# Fitting a Minibinder to the Helical Surface of MobC

The surface covered by this 94-residue minibinder is mostly helical, with nonpolar side chains along its middle and charged ones toward either end. It belongs to the molybdopterin-guanine dinucleotide biosynthesis protein MobC of Enterobacterales, and the binder meets it with helices 1 and 3.

Target sequence: MSVKKTKDRVLTCRVSHEDFEKLEQMIADAGMSKSEYFRDVVINKKAEINVIVKDMQSLIFYYNKASNNLNQIAYKANSAHLENRISESLYGRVLNALIDIRSLLLKGVQDADKS

Starting binder: SEEEKEKILLESVINGVKAFMAFMKVMKNMIKQRKESGEISPEKGEYKMSLIDEILDKLSDFKKNVKGLNPQELEEMFLDLAEKAGEIMEEILA

Computed backbone of the complex, before any changes:
């Protein structure tokens, strides 16, 4: 049986400009909202497990987003080639580079998953 | 129109670079945690993180310099970026 938790309190504090920038970077690196970061990292000490799971989910998300943009680049290069706006050589090099980038990103996801 | 096609290509390249940068930042954080847990040596972890920083610097420089390029220049600059980033990425994954 779980108890419903209400988030009805606000915590405020003053920090130096340097500390604020450091904190913002730490939150961005963790892929969390500020509220999530404070609760998970400071109060609950769930950072190690939650960060690993969120990092893997974030890695897959950004892999898919990059792959979709690589597909769009390939589509536009093909259209330009068919319209004779770029050479056969340049078109081939663009396709090879896109294939190589996608392959390397996928290997990065696979390497991260082996933990 | 040709102007519309150029704009869409530029947007796709910029968005792809942004996604690549985000991917590399997540990977850097995962490597940092492997170093801290002892899964990899501190020397190996620092080396791989420095390689990621090098890729991030190249991606950031590319993003700053793409405005005003025609489509051929954009694709050639992207090819150079892809080749250099690929070489570094292979070393990270070795």
């Amino acid at each position: 049986m779980s108890v419903k938790k209400t988030k009805d309190r606000v915590l405020t504090c003053r920090v130096s400009h340097e500390d604020f920038e450091k904190l913002e970077q730490m939150i961005a690196d963790a892929g969390m909202s500020k509220s999530e970061y404070f609760r998970d990292v400071v109060i609950n000490k769930k950072a190690e497990i939650n960060v690993i799971v969120k990092d893997m989910q974030s890695l897959i998300f950004y892999y898919n987003k990059a792959s979709n943009n690589l597909n769009q680049i390939a589509y536009k290069a093909n259209s330009a080639h068919l319209e004779n706006r770029i050479s056969e050589s340049l078109y081939g090099r663009v396709l090879n580079a896109l294939i190589d980038i996608r392959s390397l990103l996928l290997k990065g996801v696979q390497d991260a998953d082996k933990s | 129109s040709e102007e519309e096609k150029e704009k869409i290509l530029l947007e796709s390249v910029i968005n792809g670079v942004k996604a690549f940068m985000a991917f590399m930042k997540v990977m850097k954080n995962m490597i940092k945690q492997r170093k801290e847990s002892g899964e990899i040596s501190p020397e190996k972890g620092e080396y791989k993180m420095s390689l990621i920083d090098e890729i991030l610097d190249k991606l950031s420089d590319f993003k700053k310099n793409v405005k005003g390029l025609n489509p051929q220049e954009l694709e050639e600059m992207f090819l150079d970026l892809a080749e250099k980033a690929g070489e570094i990425m292979e070393e990270i994954l070795a």

All structures and binding changes described here come from computation, not measurement. Each variant is compared with the parent, the best design up to that point. Residues belong to the binder unless assigned to the target.

## The target loop and the middle of helix 1

The Pro71 to Ala variant behaves as a greatly improved binder in the prediction. Proline, on helix 3, has no steady partner, whereas alanine rests against Arg85 in a target loop. That arginine also gains a salt bridge to Glu6 and is no longer close to the like charge of Lys5. Removing the rigid proline may let this end settle into better charge pairing. This variant becomes the parent.

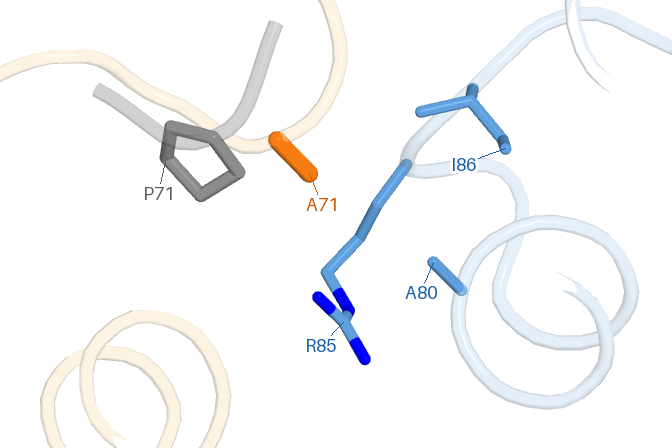
Pro71 to Ala beside target Ala80, Arg85 and Ile86, with the old side chain gray, the new one orange and target residues blue. Dashes in these pictures mark polar contacts in a single prediction; the text follows the consensus of the predictions, so the two can differ.

The Val26 to Ser variant shows far poorer predicted binding. On helix 1, valine fits against target Asp55, Ser58, Leu59 and Tyr62. With serine the complex cannot be modelled reliably, but a plausible inference is that this patch needs nonpolar cover. Valine stays.

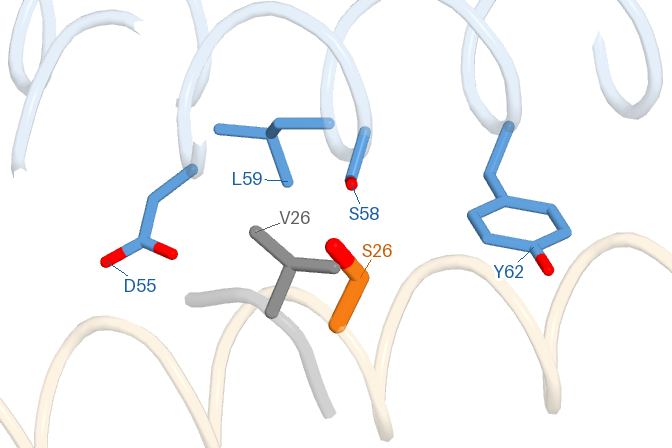
Val26 to Ser with target Asp55, Ser58, Leu59 and Tyr62.

Computed affinity following Asn15 to Phe turns out much lower. In the parent, this helix 1 residue makes a backbone hydrogen bond with target Asn69. The variant's placement is uncertain, so contacts cannot explain the loss, and asparagine is retained.

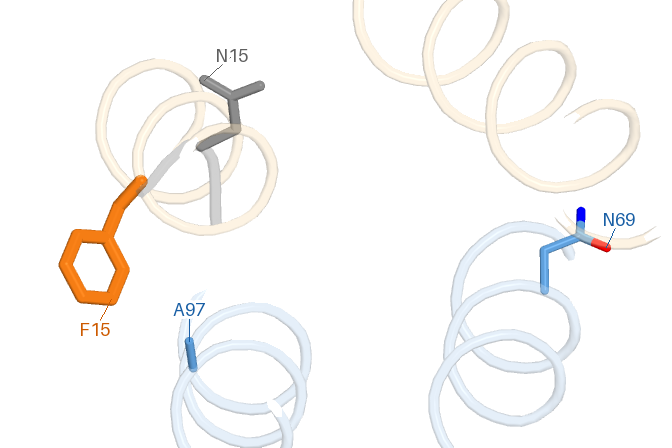
Asn15 to Phe with target Asn69 and Ala97.

With Glu6 mutated to Asp, predicted binding is enhanced. Both acids, early in helix 1, form a salt bridge with target Arg85. With the shorter one, Glu2 also meets that arginine, and Phe23 replaces Met27 against target Gly108, suggesting a small adjustment of the helix. Asp6 is carried forward.

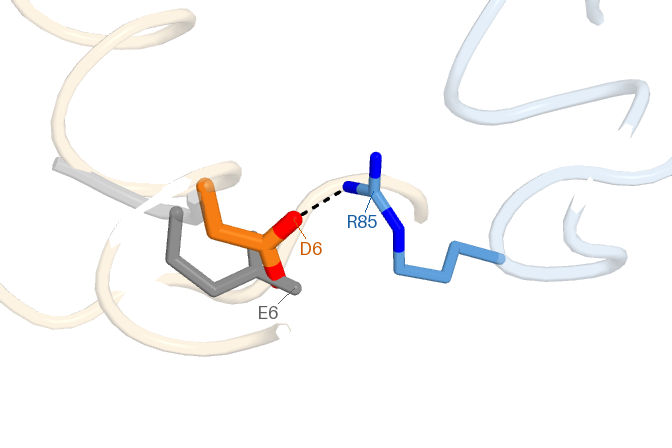
Glu6 to Asp with target Arg85.

The Ala22 to Met variant's modelled grip is no tighter or looser than before. Either side chain lies against target Tyr62 from helix 1, and methionine's extra length finds no further partner. The parent keeps alanine.

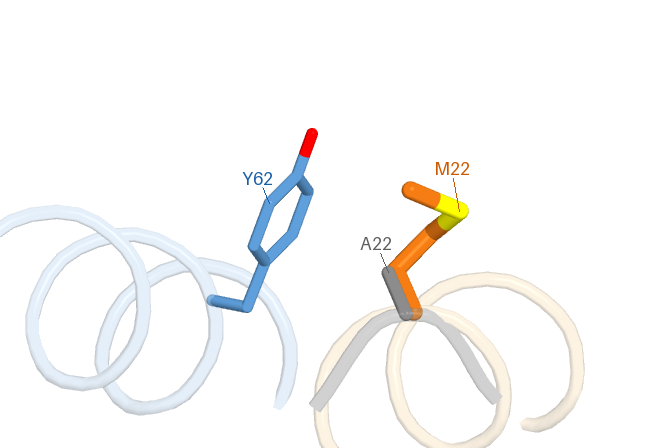
Ala22 to Met with target Tyr62.

The Gly16 to Phe variant is predicted to behave much like the parent. Glycine, midway along helix 1, only grazes target Asn69, while the ring reaches target Ala66, Leu70, Ile73 and Ile101. Leu9 also gains contact with target Ile73, but Asn15 loses its backbone hydrogen bond, possibly offsetting the new packing. The parent is unchanged.

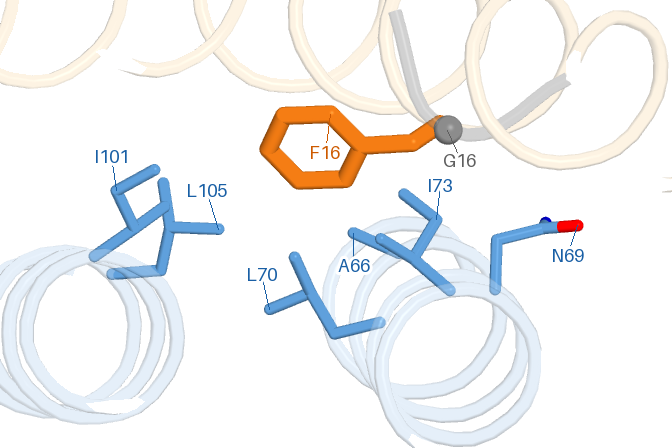
Gly16 to Phe with target Ala66, Asn69, Leu70, Ile73 and Ile101.

The Asp6 to Leu variant shows much poorer computed binding. Leucine gives up the salt bridge to target Arg85 and finds no lasting replacement. Glu2 leaves that arginine and approaches the like charge of target Glu83, Asn15 loses its hydrogen bond, and Gln72 parts from target Ile86. The cost may therefore extend beyond one ion pair. Aspartate stays.

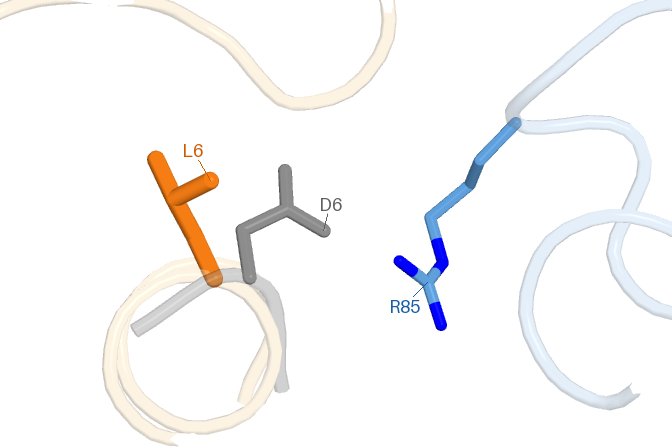
Asp6 to Leu with target Arg85.

## The nonpolar center and its charged borders

Predicted affinity following Gly16 to Phe together with Glu75 to Met turns out higher. Phe16 again meets target Ala66, Leu70, Ile73 and Ile101, and Leu9 again reaches target Ile73. On helix 3, Met75 keeps glutamate's contacts with target Ile86, Leu90 and Val94 and adds target Ile73. An uncharged chain probably suits these hydrophobic neighbors better. Phe16 alone is neutral, which points to a role for Met75, though Met75 is never tested without it. Both mutations enter the parent.

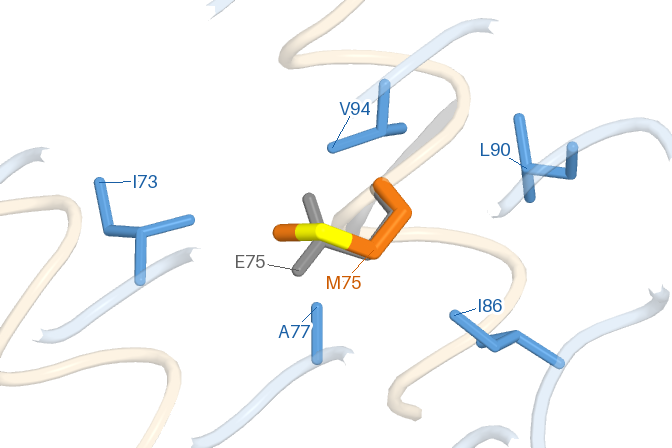
Glu75 to Met with target Ile73, Ala77, Ile86, Leu90 and Val94.

With Asp6 mutated to Ala, modelled binding is preserved. The salt bridge to target Arg85 disappears, as does Leu9's contact with target Ile73. The bridge thus seems dispensable in this parent, and the earlier loss may reflect either leucine itself or a less forgiving parent. Asp6 remains.

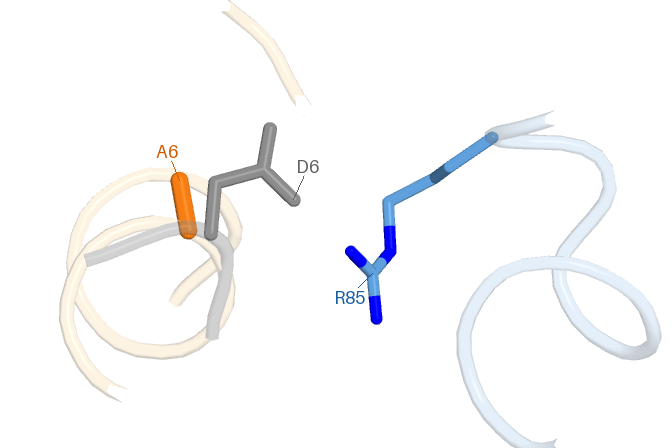
Asp6 to Ala with target Arg85.

Combining Ile8 to Leu with Leu93 to Met leaves the expected grip about as tight as before. On helix 1, Leu8 leans on target Lys76 as isoleucine does. At the end of helix 3, Met93 keeps target Lys107 but loses target Gly108 and Asp111, while Glu2 nears target Glu83. Neither mutation is kept.

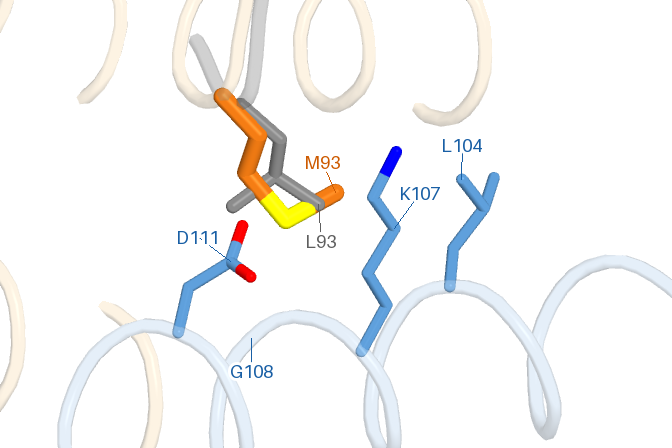
Leu93 to Met with target Leu104, Lys107, Gly108 and Asp111.

The Ile8 to Asp variant behaves as the parent's equal in the prediction. Aspartate still touches target Lys76, without forming a salt bridge, and Gln33 gains contact with target Val51. Position 8 apparently need not be hydrophobic, although isoleucine stays.

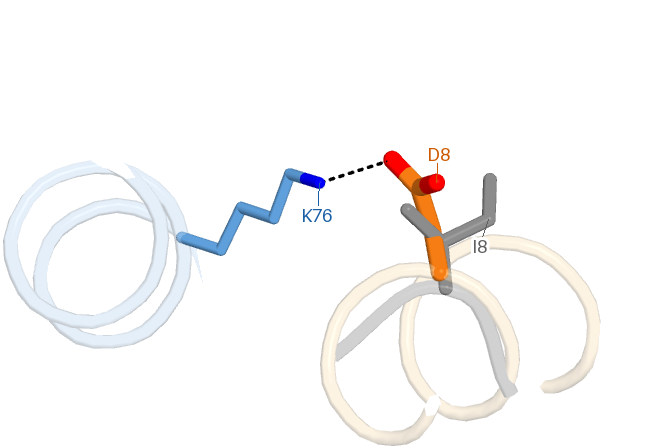
Ile8 to Asp with target Lys76.

The variant pairing Glu83 to Lys with Leu93 to Glu shows essentially unchanged predicted binding. Reversing the charge at position 83, on helix 3, removes a salt bridge to target Arg93. Glu93 still meets target Lys107 and trades leucine's other packing for a hydrogen bond to the backbone of target Gly108. Arg34 also loses its salt bridge to target Asp111, so neither ion pair appears essential. The parent stands.

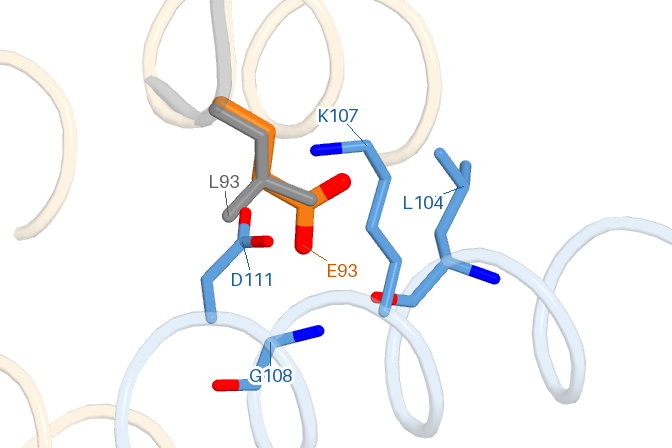
Leu93 to Glu with target Leu104, Lys107, Gly108 and Asp111.

Computed affinity following Met75 to Leu turns out about the same. Leucine holds target Ile86, Leu90 and Val94 and exchanges target Ile73 for target Ala77. The patch seems to accept either aliphatic shape, and methionine is retained.

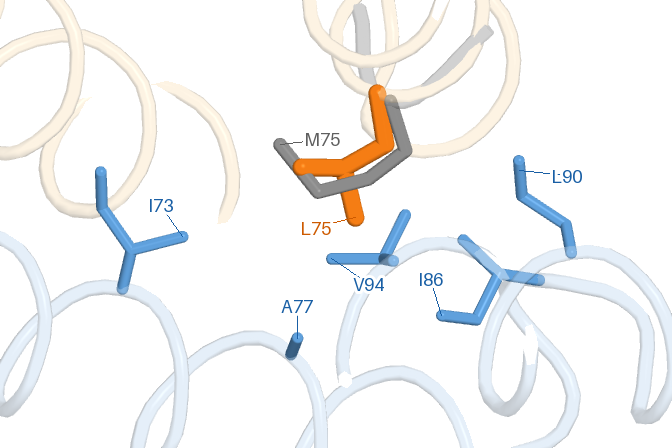
Met75 to Leu with target Ile73, Ala77, Ile86, Leu90 and Val94.

## Along the faces of helices 1 and 3

With Leu9 to Phe and Ala22 to Gln together, predicted binding is preserved. Phe9 adds target Ala77 to leucine's partners, target Ile73 and Lys76, while Gln22 stays against target Tyr62. Ser12 shifts its packing from target Gln72 to target Lys76, and Lys5 loses packing against target Glu83. These exchanges may balance out, and neither mutation is adopted.

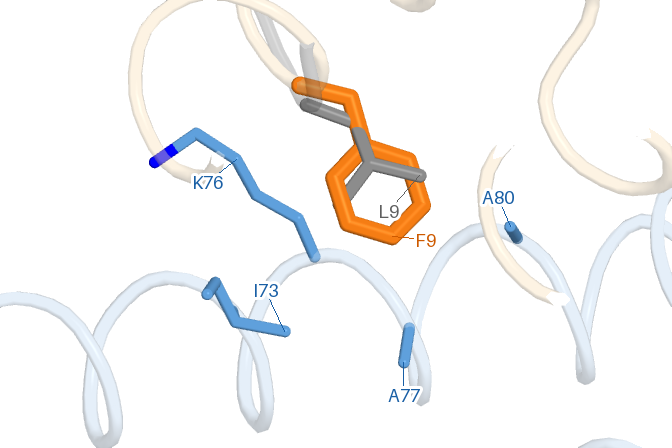
Leu9 to Phe with target Ile73, Lys76, Ala77 and Ala80.

The modelled grip of the variant carrying Phe23 to Trp and Leu93 to Tyr is comparable to the parent's. Tryptophan occupies phenylalanine's site among target Leu59, Tyr62, Tyr63, Leu105, Gly108 and Val109. Tyr93 hydrogen bonds to the backbone of target Leu104 and Gly108 but leaves target Asp111. Met27 and Met89 gain packing, whereas Arg34 loses its salt bridge and Glu90 its contact with target Leu104. The larger rings are not carried forward.

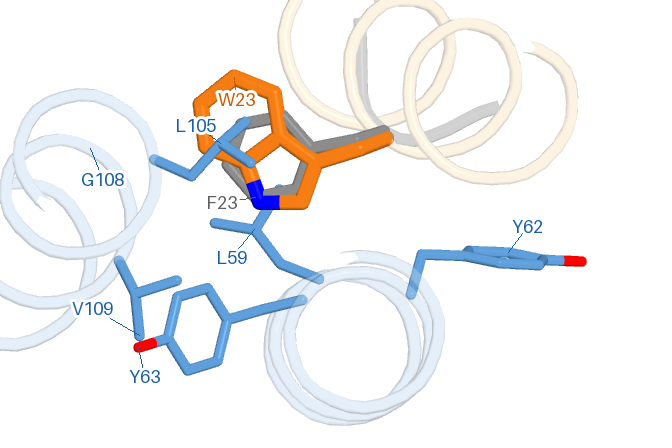
Phe23 to Trp with target Leu59, Tyr62, Tyr63, Leu105, Gly108 and Val109.

The Leu79 to Glu variant is computed to be an equivalent binder. Both side chains lie against target Arg93 from helix 3. Placing an acid beside the arginine produces no salt bridge here, and leucine stays.

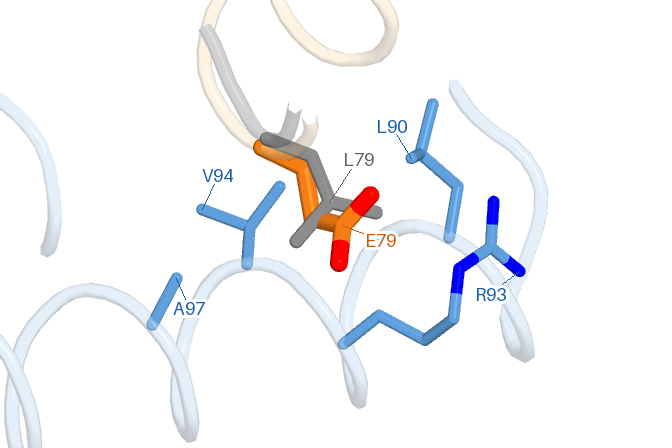
Leu79 to Glu with target Leu90, Arg93, Val94 and Ala97.

The Val26 to Trp variant shows little change in predicted binding. Tryptophan keeps target Asp55, Leu59 and Tyr62, exchanges target Ser58 for target Met56 and Ala112, and hydrogen bonds to the backbone of target Asp55. Although a few contacts form elsewhere, Met30 loses target Asp55 and Met56, so the ring may largely take over a neighbor's surface. Set beside serine, this suggests that nonpolar cover matters more than exact size. Valine is retained.

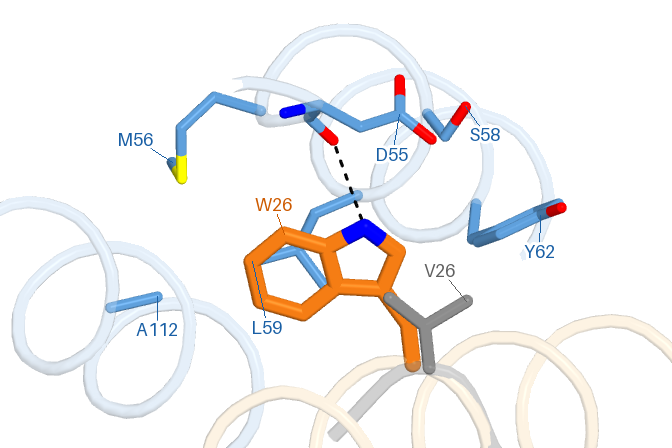
Val26 to Trp with target Asp55, Met56, Ser58, Leu59, Tyr62 and Ala112.

Expected affinity following Ile8 to Leu with Leu9 to Met turns out roughly unchanged. Leu8 now only brushes target Lys76, and Met9 keeps that lysine but loses target Ile73, while the distant Leu93 gains target Leu104. This end of helix 1 appears to tolerate lighter packing. Neither mutation is kept.

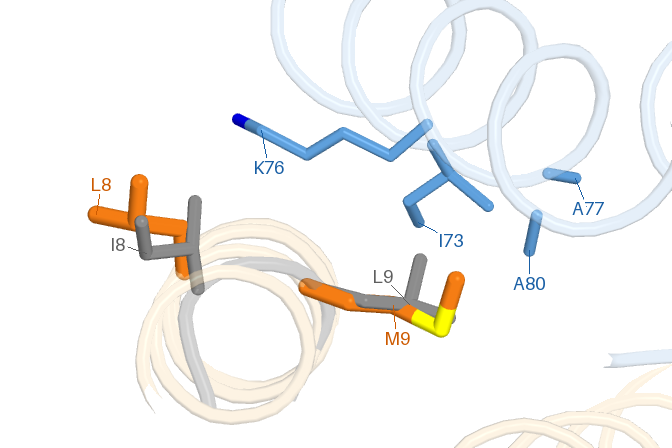
Ile8 to Leu and Leu9 to Met with target Ile73, Lys76, Ala77 and Ala80.

## The interface as a whole

The best design combines Pro71 to Ala, Glu6 to Asp, Gly16 to Phe and Glu75 to Met. It is predicted to bind far better than the starting design, and its interface is modelled with confidence.

Final binder: SEEEKDKILLESVINFVKAFMAFMKVMKNMIKQRKESGEISPEKGEYKMSLIDEILDKLSDFKKNVKGLNAQELMEMFLDLAEKAGEIMEEILA

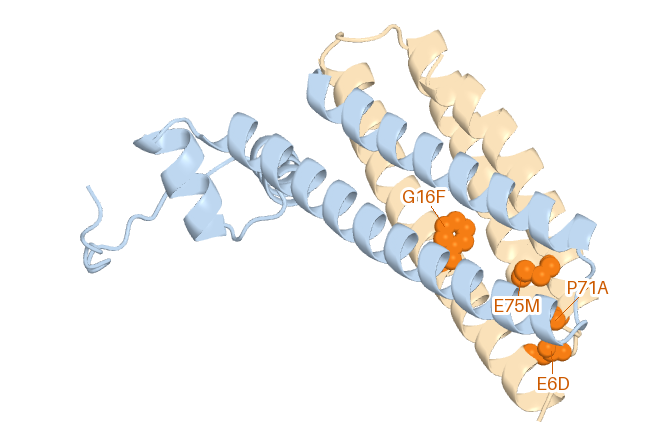
The final complex, with the target pale blue, the binder pale orange and side chains that differ from the start as orange spheres.

The predictions favor a binder with a long nonpolar face. Phe16, paired with methionine or leucine at 75, covers the region around target Ile73, Ile86 and Val94. An aromatic ring at 23 and a hydrophobic residue at 26, valine or tryptophan, cover target Leu59 and Tyr62. Near target Arg85, the predictions prefer alanine to proline at 71 and aspartate to glutamate at 6, although alanine serves at 6 once Phe16 and Met75 are present.

Positions 8, 9, 22, 79, 83 and 93 accept the substitutions tried, some only as pairs, without predicted benefit. The choices to avoid, on the computed evidence, are serine at 26, phenylalanine at 15, leucine at 6 and proline at 71.